# Side-chain changes in a minibinder against the repressor Rex

The target was the redox-sensing transcriptional repressor Rex from Actinomycetes, and the binder was a helical miniprotein of 94 residues.

Target sequence: MTGQAGGDPNGSGSAALAAASPDEAPRAPRPRAIPEATVGRLAVYLRVLTDPHAHRLQQQVEHGIVSSAELAAAAGVNPAGLRRDLSFLGSHGVRGVGYDVAKLIDEIRRVLGAHHHFRVALVGIGNLGQALAGYAGFGGRGFDIAALFDVDDDKIGRSVSGVQVRHLSEATQVCAAESITIGLIATPESVAQHVADALVEAGIHSILNFAPGLVTVPEGVEVRRVDLSLELQMLAFHETSRVGGAVL

Starting binder sequence: GVNYVEIYLELRRRMERNARRLGLTGPADQAKMAGDLNTAMTIIVLAGNAPPDERERILEPLRKELYSHPTMTDRDTEEMIALLRRIFAAADAE

Predicted complex (target, then binder):
């Protein structure tokens, strides 16, 4: 239906932050100002330290210590550049020992949370909504679920992960007060369009829709539908054809 | 790693079997099951990507989702949850 040519820009590419020239005449240094290129590399460092499927540093993570050389190799950067990046956090490794992994992870998360922080409203606090609200991994990727909405009186006033559920009629005021720019729809299909309309009225222009079916939004609003079962069904069909002796 | 395709196939198999026994096989019933599978698999993927110490909190909404589903018996629900716990524990040990 939609003729969207653009794919998801959040692939494995990180080149969008190509560094500004360091040889331009700088103003007086501002303590703790972190260059955008450094912020981008910090995200890579965090991924290699924390991703359970990235086994490059498994031994070091288990022992709680990583050297600058080990982390730089895993992240694909030179060690001097890595040490410079980490100095912006106030993290100085212990000579001959390395960096405390747990402390380093915490420092990187704090900086990334403060720098790349998108605030999100989640609508629909049924079983899917509760799981989405409870998933801490969004915070590690720079998304903070800052507001929860529902229309069911039985849910209003409850808290999920420290965020109180409010009535959807409050969305305009709450989204403005909390600087929310992204909306997630986790409601049944029958109410998804109404929720999309309420989010748009609240000033939201970016929506991720987990509900079945499509919603219609005005020009200038982007809606992306999530259907994991369809993607898994397609992969299952492919695997069944491959295992059944089909040659690909 | 966690084989989400295997989990999807096992959950779908149980739901489809029970749907046939209950006569819930019309187009509307199939569309509803597809949506409910999407909800369940979304929660399962979130749980698999959560740290082990947070996983049970994420799985609790899944238990409620499956226990309330007309095509899931209590036995099917408990067997699926036990399977998920074993799969996640094995993946954690890797």
């Amino acid at each position: 239906m939609t003729g969207q040519a653009g794919g998801d820009p959040n692939g494995s590419g990180s080149a969008a932050l190509a560094a500004a020239s360091p040889d331009e005449a700088p103003r007086a240094p501002r303590p703790r100002a972190i260059p955008e290129a450094t912020v981008g590399r910090l995200a890579v460092y965090l991924r290699v330290l924390t991703d359970p499927h990235a086994h490059r540093l498994q031994q070091q993570v288990e022992h709680g210590i990583v050297s600058s050389a080990e982390l730089a190799a895993a992240a694909g950067v030179n060690p001097a550049g890595l040490r410079r990046d980490l100095s912006f956090l106030g993290s100085h490794g212990v000579r001959g020992v390395g960096y405390d992994v747990a402390k380093l992870i915490d420092e990187i998360r704090r900086v990334l949370g403060a720098h790349h922080h998108f605030r999100v409203a989640l609508v629909g606090i049924g079983n899917l909504g509760q799981a989405l609200a409870g998933y801490a991994g969004f915070g590690g990727r720079g998304f903070d679920i800052a507001a929860l909405f529902d229309v069911d009186d039985d849910k209003i006033g409850r808290s999920v992960s420290g965020v109180q559920v409010r009535h959807l009629s409050e969305a305009t005021q709450v989204c403005a007060a909390e600087s929310i720019t992204i909306g997630l729809i986790a409601t049944p299909e029958s109410v998804a369009q109404h929720v999309a309309d309420a989010l748009v009225e609240a000033g939201i222009h970016s929506i991720l829709n987990f509900a079945p079916g499509l919603v219609t939004v005005p020009e200038g609003v982007e809606v992306r539908r999530v259907d994991l079962s369809l993607e898994l069904q397609m992969l299952a069909f492919h695997e069944t054809s491959r295992v059944g002796g089909a040659v690909l | 790693g966690v084989n989400y395709v295997e989990i999807y196939l096992e959950l779908r198999r149980r739901m489809e079997r029970n749907a046939r026994r209950l006569g819930l096989t019309g187009p509307a019933d199939q569309a509803k099951m597809a949506g409910d599978l999407n909800t369940a698999m979304t929660i399962i993927v979130l749980a698999g990507n959560a740290p082990p110490d947070e996983r049970e909190r994420i799985l609790e909404p899944l238990r409620k989702e499956l226990y309330s589903h007309p095509t899931m018996t209590d036995r099917d629900t408990e067997e699926m949850i036990a399977l998920l716990r074993r799969i996640f524990a094995a993946a954690d040990a890797e």

The site was largely helical, formed mainly by Rex residues N127 to Y135 and D227 to A236. Helix 1 of the binder lay against the latter stretch and helix 3 against the former, while helix 2 spanned both and also reached Rex F210. All structures and effects on binding described here came from computation, not experiment. Each design was built on, and compared with, the best one up to that point, called the parent sequence.

## P61L

P61L was predicted to improve binding greatly. In helix 3 of the binder, proline had rested against Rex N127 and Q130. Leucine kept both neighbors and also reached A131. It probably helped by covering more of the Rex helix with a nonpolar side chain, and by restoring the backbone NH that proline cannot offer to a helix.

Some contacts were lost along the way: binder I43 and I58 left Rex A131 and Y135, respectively, and binder R57 lost its hydrogen bond to the backbone of Rex G134. P61L became part of the parent sequence.

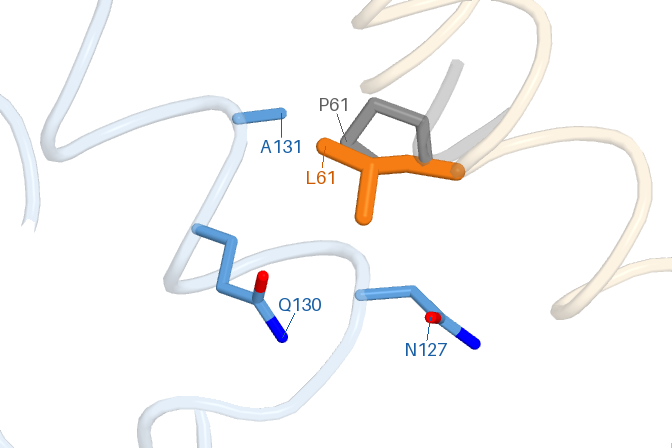
P61L beside Rex N127, Q130 and A131, with the old side chain in gray, the new one in orange and target residues in blue. Only one of the repeated predictions is pictured each time, with dashes for its possible hydrogen bonds; only those that persist from model to model count as bonds in the text.

## L46I/A50F

With L46I/A50F, predicted binding was much weaker. At position 46 in binder helix 2, isoleucine met Rex A131, L132 and Y135, just as leucine had. In the following loop, binder A50 had only grazed Rex Y135, whereas phenylalanine lay against both G134 and Y135. Binder I58 also gained contact with Rex A131.

The added contacts did not explain the loss. A bulky ring might have strained the loop, but this design alone could not separate the two mutations. Neither was kept.

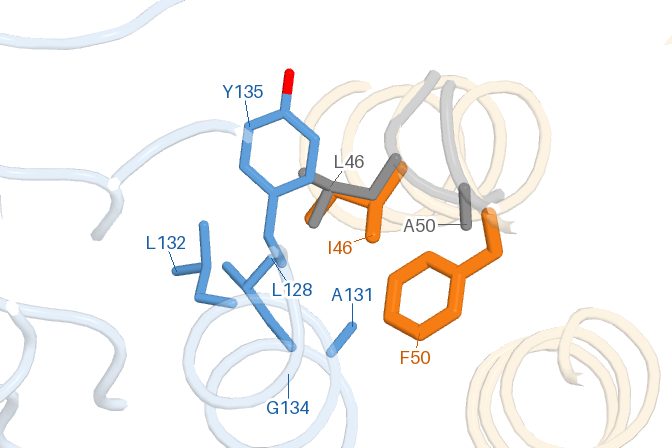
L46I/A50F with Rex L128, A131, L132, G134 and Y135.

## L37F/I43R

The L37F/I43R pair was predicted to be strongly deleterious. In the parent sequence, these helix 2 residues faced different parts of Rex: L37 touched S229, and I43 touched N127 and L128. The variant could not be placed reliably on the target, so its contacts were unknown. Crowding by the ring or a charge beside nonpolar Rex L128 could each have contributed. The parent sequence stayed as it was.

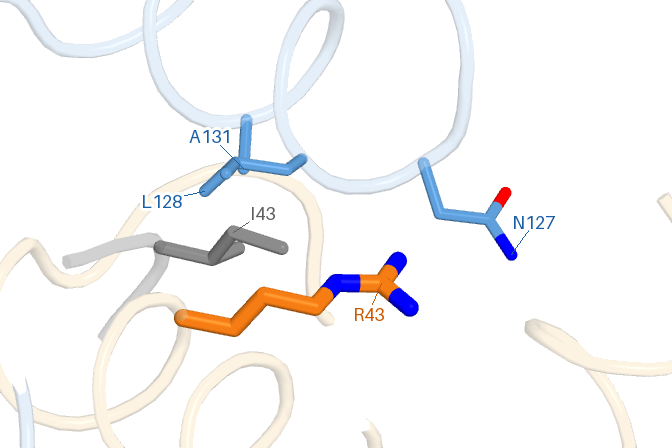
I43R near Rex N127, L128 and A131.

## L46F/L61F

L46F/L61F was far inferior by the score. Binder F46 retained Rex L132 and Y135 and reached F138, while binder F61 retained Rex N127 and Q130. Both lost the contact that the leucines had made with Rex A131. Flat, rigid rings may have fitted around this small alanine less well than leucines did, although the share of each mutation was unclear. The design was dropped.

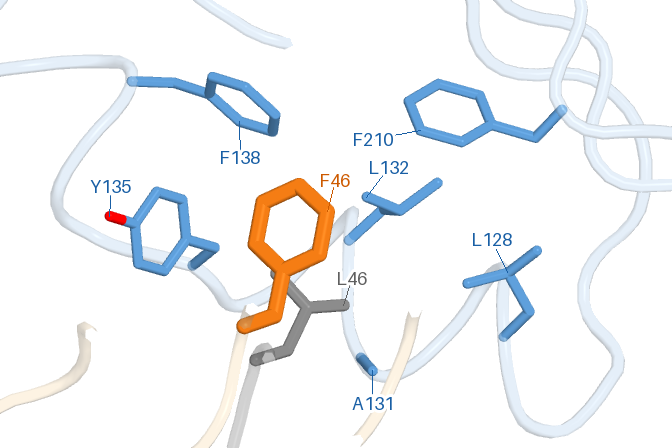
L46F among Rex L128, A131, L132, Y135, F138 and F210.

## T39Y/L46R

T39Y/L46R was predicted to impair binding severely. Binder T39 had touched Rex L128, and binder L46 had occupied the hydrophobic patch of Rex A131, L132 and Y135. No dependable model of the new complex emerged. Burying arginine without a compensating charge is generally costly, and tyrosine needs much more room than threonine, so either mutation could have been responsible. Both were discarded.

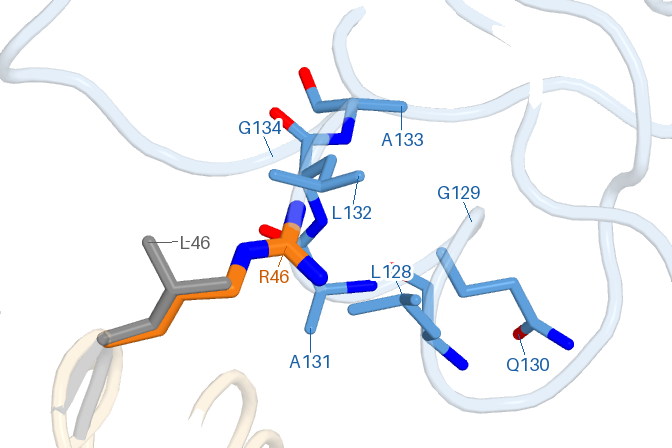
L46R, with the variant laid onto the pose of the parent sequence, beside Rex residues L128 to G134.

## N49F/E65L

Predicted binding was far weaker for N49F/E65L. In the parent sequence, N49 in helix 2 leaned on Rex Y135, and E65 in helix 3 formed a hydrogen bond with Rex N127. A leucine side chain cannot make that bond, and phenylalanine may have been too large beside Y135. These remained inferences, because the variant's position on Rex was uncertain. The pair was not carried forward.

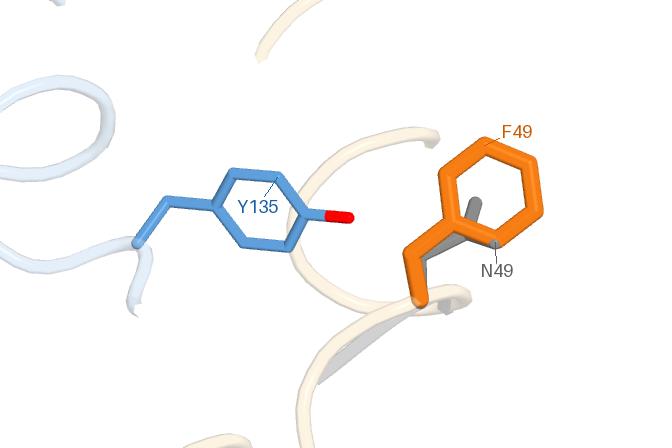
N49F next to Rex Y135.

## L46Y

On its own, L46Y was predicted to be very harmful. Like phenylalanine before it, tyrosine kept Rex L132 and Y135 and exchanged A131 for F138. New contacts elsewhere, from binder Y8 to Rex A236 and from binder N38 to Rex S229, did not compensate. This single mutation strengthened the inference that the patch suited a compact aliphatic side chain better than an aromatic one. Leucine stayed.

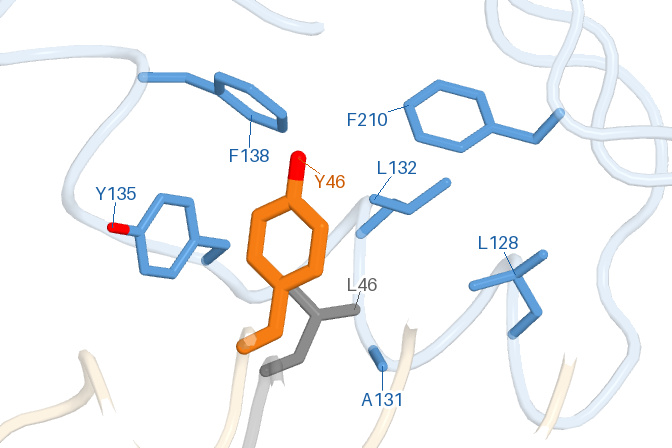
L46Y among Rex L128, A131, L132, Y135, F138 and F210.

## R12K

R12K was predicted to be neutral. Arginine in binder helix 1 had only brushed Rex Q233, and lysine made no consistent contact with the target. Exchanging one positive side chain for another at the rim of the interface apparently mattered little. The parent sequence was unchanged.

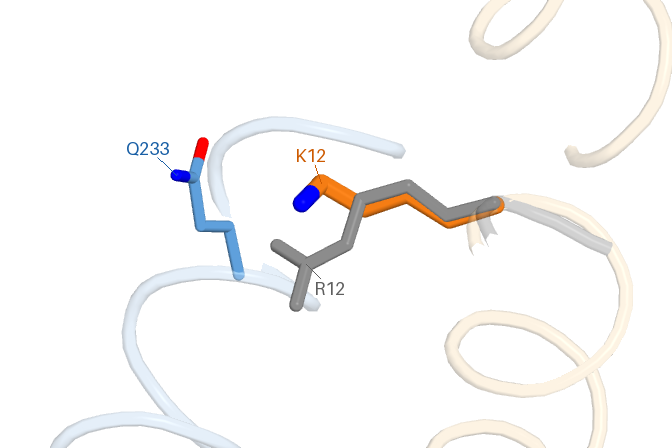
R12K near Rex Q233.

## L37P

The score placed L37P as far inferior to the parent sequence. Binder L37 had contacted Rex S229, and the variant gave no trustworthy bound arrangement. Proline removes a backbone hydrogen bond and tends to kink a helix, so it may have distorted helix 2, which supplied much of the binding surface. The mutation was rejected.

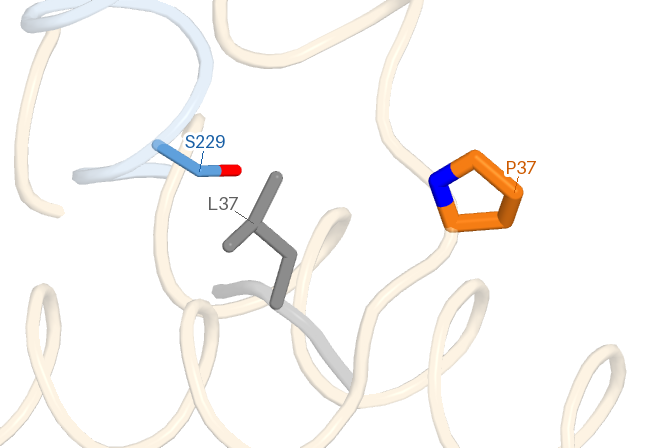
L37P near Rex S229, with the variant laid onto the pose of the parent sequence.

## L46I/K64R

Together, L46I/K64R were predicted to be harmless, with no clear gain. Binder I46 preserved the contacts with Rex A131, L132 and Y135, and position 64 in helix 3 only skimmed Rex N127 as either lysine or arginine. Binder I43 regained contact with Rex A131.

Isoleucine thus appeared tolerable at position 46, which pointed to A50F as the likelier cause of the loss with L46I/A50F. The parent sequence kept L46 and K64.

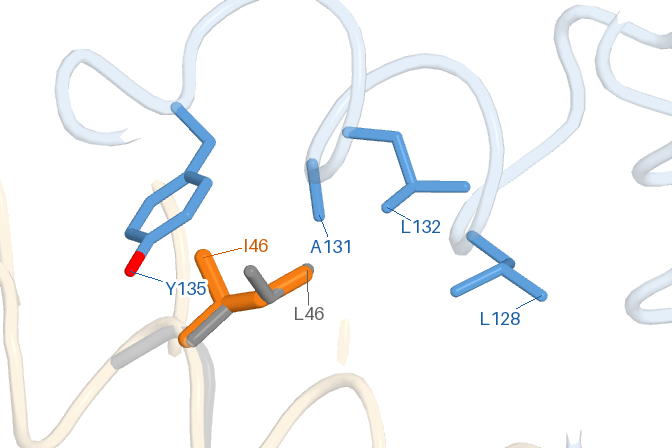
L46I with Rex L128, A131, L132 and Y135.

## Y8F/I43M

Y8F/I43M was predicted to be beneficial. Both binder positions kept their neighbors: Rex S229, L232 and Q233 for position 8 in helix 1, and Rex N127 and L128 for position 43 in helix 2. The binder shifted on the target, however, and helix 3 made new interactions. Its E54 met Rex Y135 and hydrogen-bonded to the backbone of Rex A136, while its R57 bonded to the backbone of Rex Q130.

Removing the hydroxyl or introducing flexible methionine may have allowed this seating, but neither was tested alone. Both entered the parent sequence.

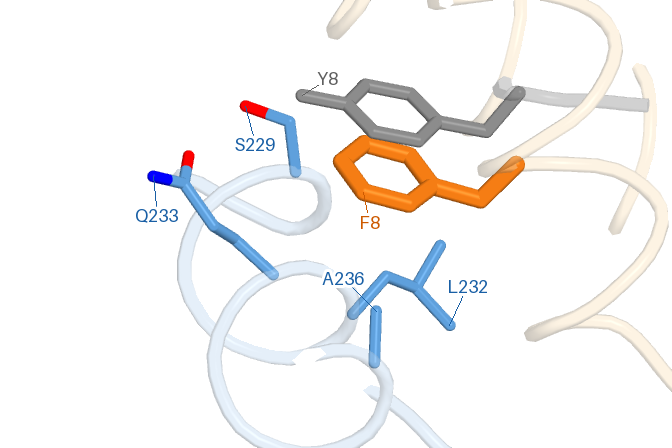
Y8F beside Rex S229, L232, Q233 and A236.

## E65N

E65N gave weaker predicted binding. Asparagine in binder helix 3 still touched Rex N127, but the hydrogen bond made by glutamate was gone. The shorter, uncharged side chain probably could not reach a suitable bonding geometry, so being polar was not enough. Glutamate was retained.

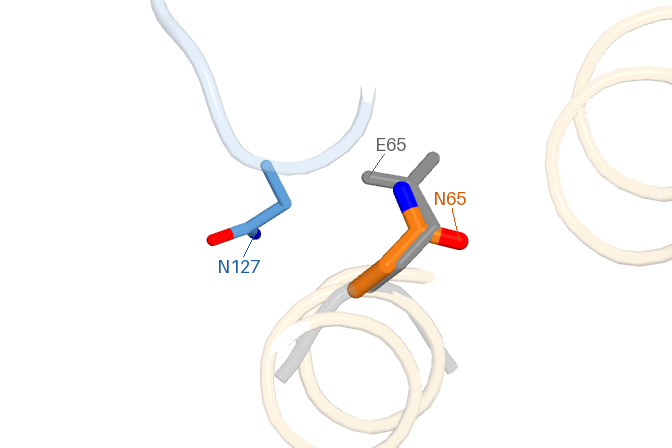
E65N next to Rex N127.

## R12K/T42I

With R12K/T42I, predicted binding was stronger. In binder helix 2, T42 had sat among the hydrophobic Rex residues L128, F210 and L228. Isoleucine kept these and added V226, and neighboring binder M41 gained contact with Rex L228. Binder position 12 remained in marginal contact with Rex Q233.

Since R12K alone had been neutral in an earlier parent sequence, T42I was the likely source of the gain. It replaced a hydroxyl, which is costly to bury, with hydrocarbon that presumably filled the space better. Both mutations were carried forward.

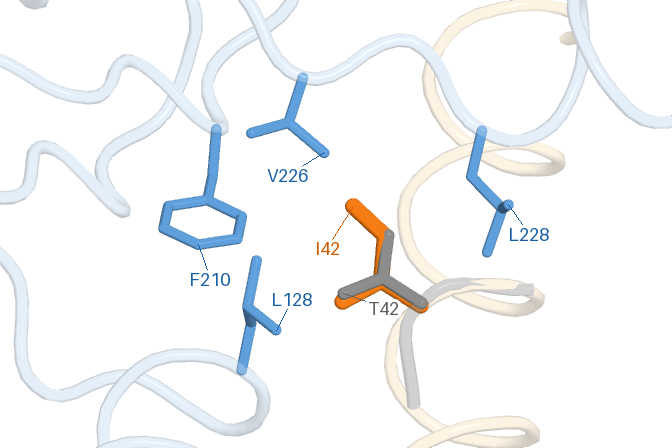
T42I among Rex L128, F210, V226 and L228.

## I58W

I58W was predicted to be highly deleterious. Isoleucine in binder helix 3 had touched Rex A131, and tryptophan spread further to G134 and Y135. Meanwhile, binder E54 lost its contact with Rex Y135 and its hydrogen bond to the A136 backbone, and binder R57 lost its bond to the Rex Q130 backbone. The large ring seemed to gain its own contacts by displacing those of its neighbors. It was not kept.

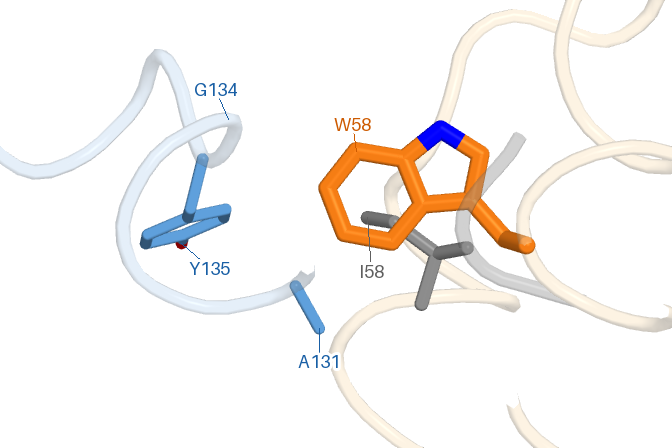
I58W beside Rex A131, G134 and Y135.

## The resulting design

The best design carried Y8F/R12K/T42I/I43M/P61L. It was far superior to the starting binder by the score, and its interface was modelled with confidence.

Final binder sequence: GVNYVEIFLELKRRMERNARRLGLTGPADQAKMAGDLNTAMIMIVLAGNAPPDERERILELLRKELYSHPTMTDRDTEEMIALLRRIFAAADAE

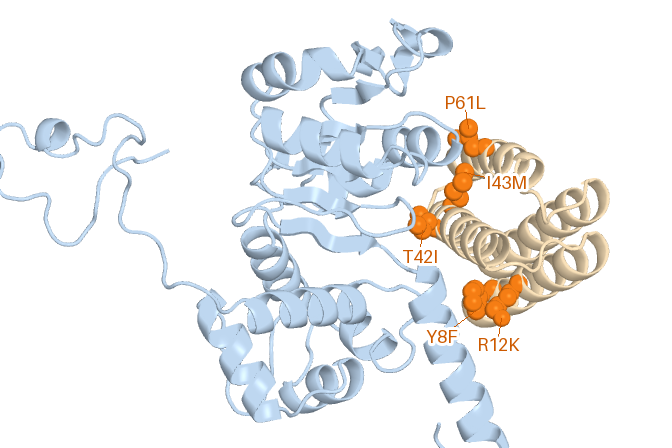
The whole final complex, with Rex in pale blue, the binder in pale orange and the side chains that differ from the start as orange spheres.

## What Rex wants from a binder

The predictions favored an aliphatic center on binder helix 2: isoleucine at 42 against Rex L128, F210, V226 and L228, supported by binder M41 and V45, and leucine or isoleucine at 46 against Rex A131, L132 and Y135. Binder F8 and M43 were favored as a pair, with binder V5 and L9 covering the area around Rex A236. On helix 3, leucine at 61 was much preferred to proline.

Around that center, the favored model kept polar side chains able to reach their partners. Binder E65 hydrogen-bonded to Rex N127, while binder N38, E54 and R57, which were never varied, bonded to the Rex backbone. Positions 12 and 64 appeared to accept either lysine or arginine.

The predictions argued against proline at helical positions 37 and 61, aromatic rings at 46, tryptophan at 58 and a shorter side chain at 65. Less certainly, because the evidence came from paired mutations, they disfavored arginine at 43 or 46 and aromatic residues at 37, 39, 49, 50 or 61.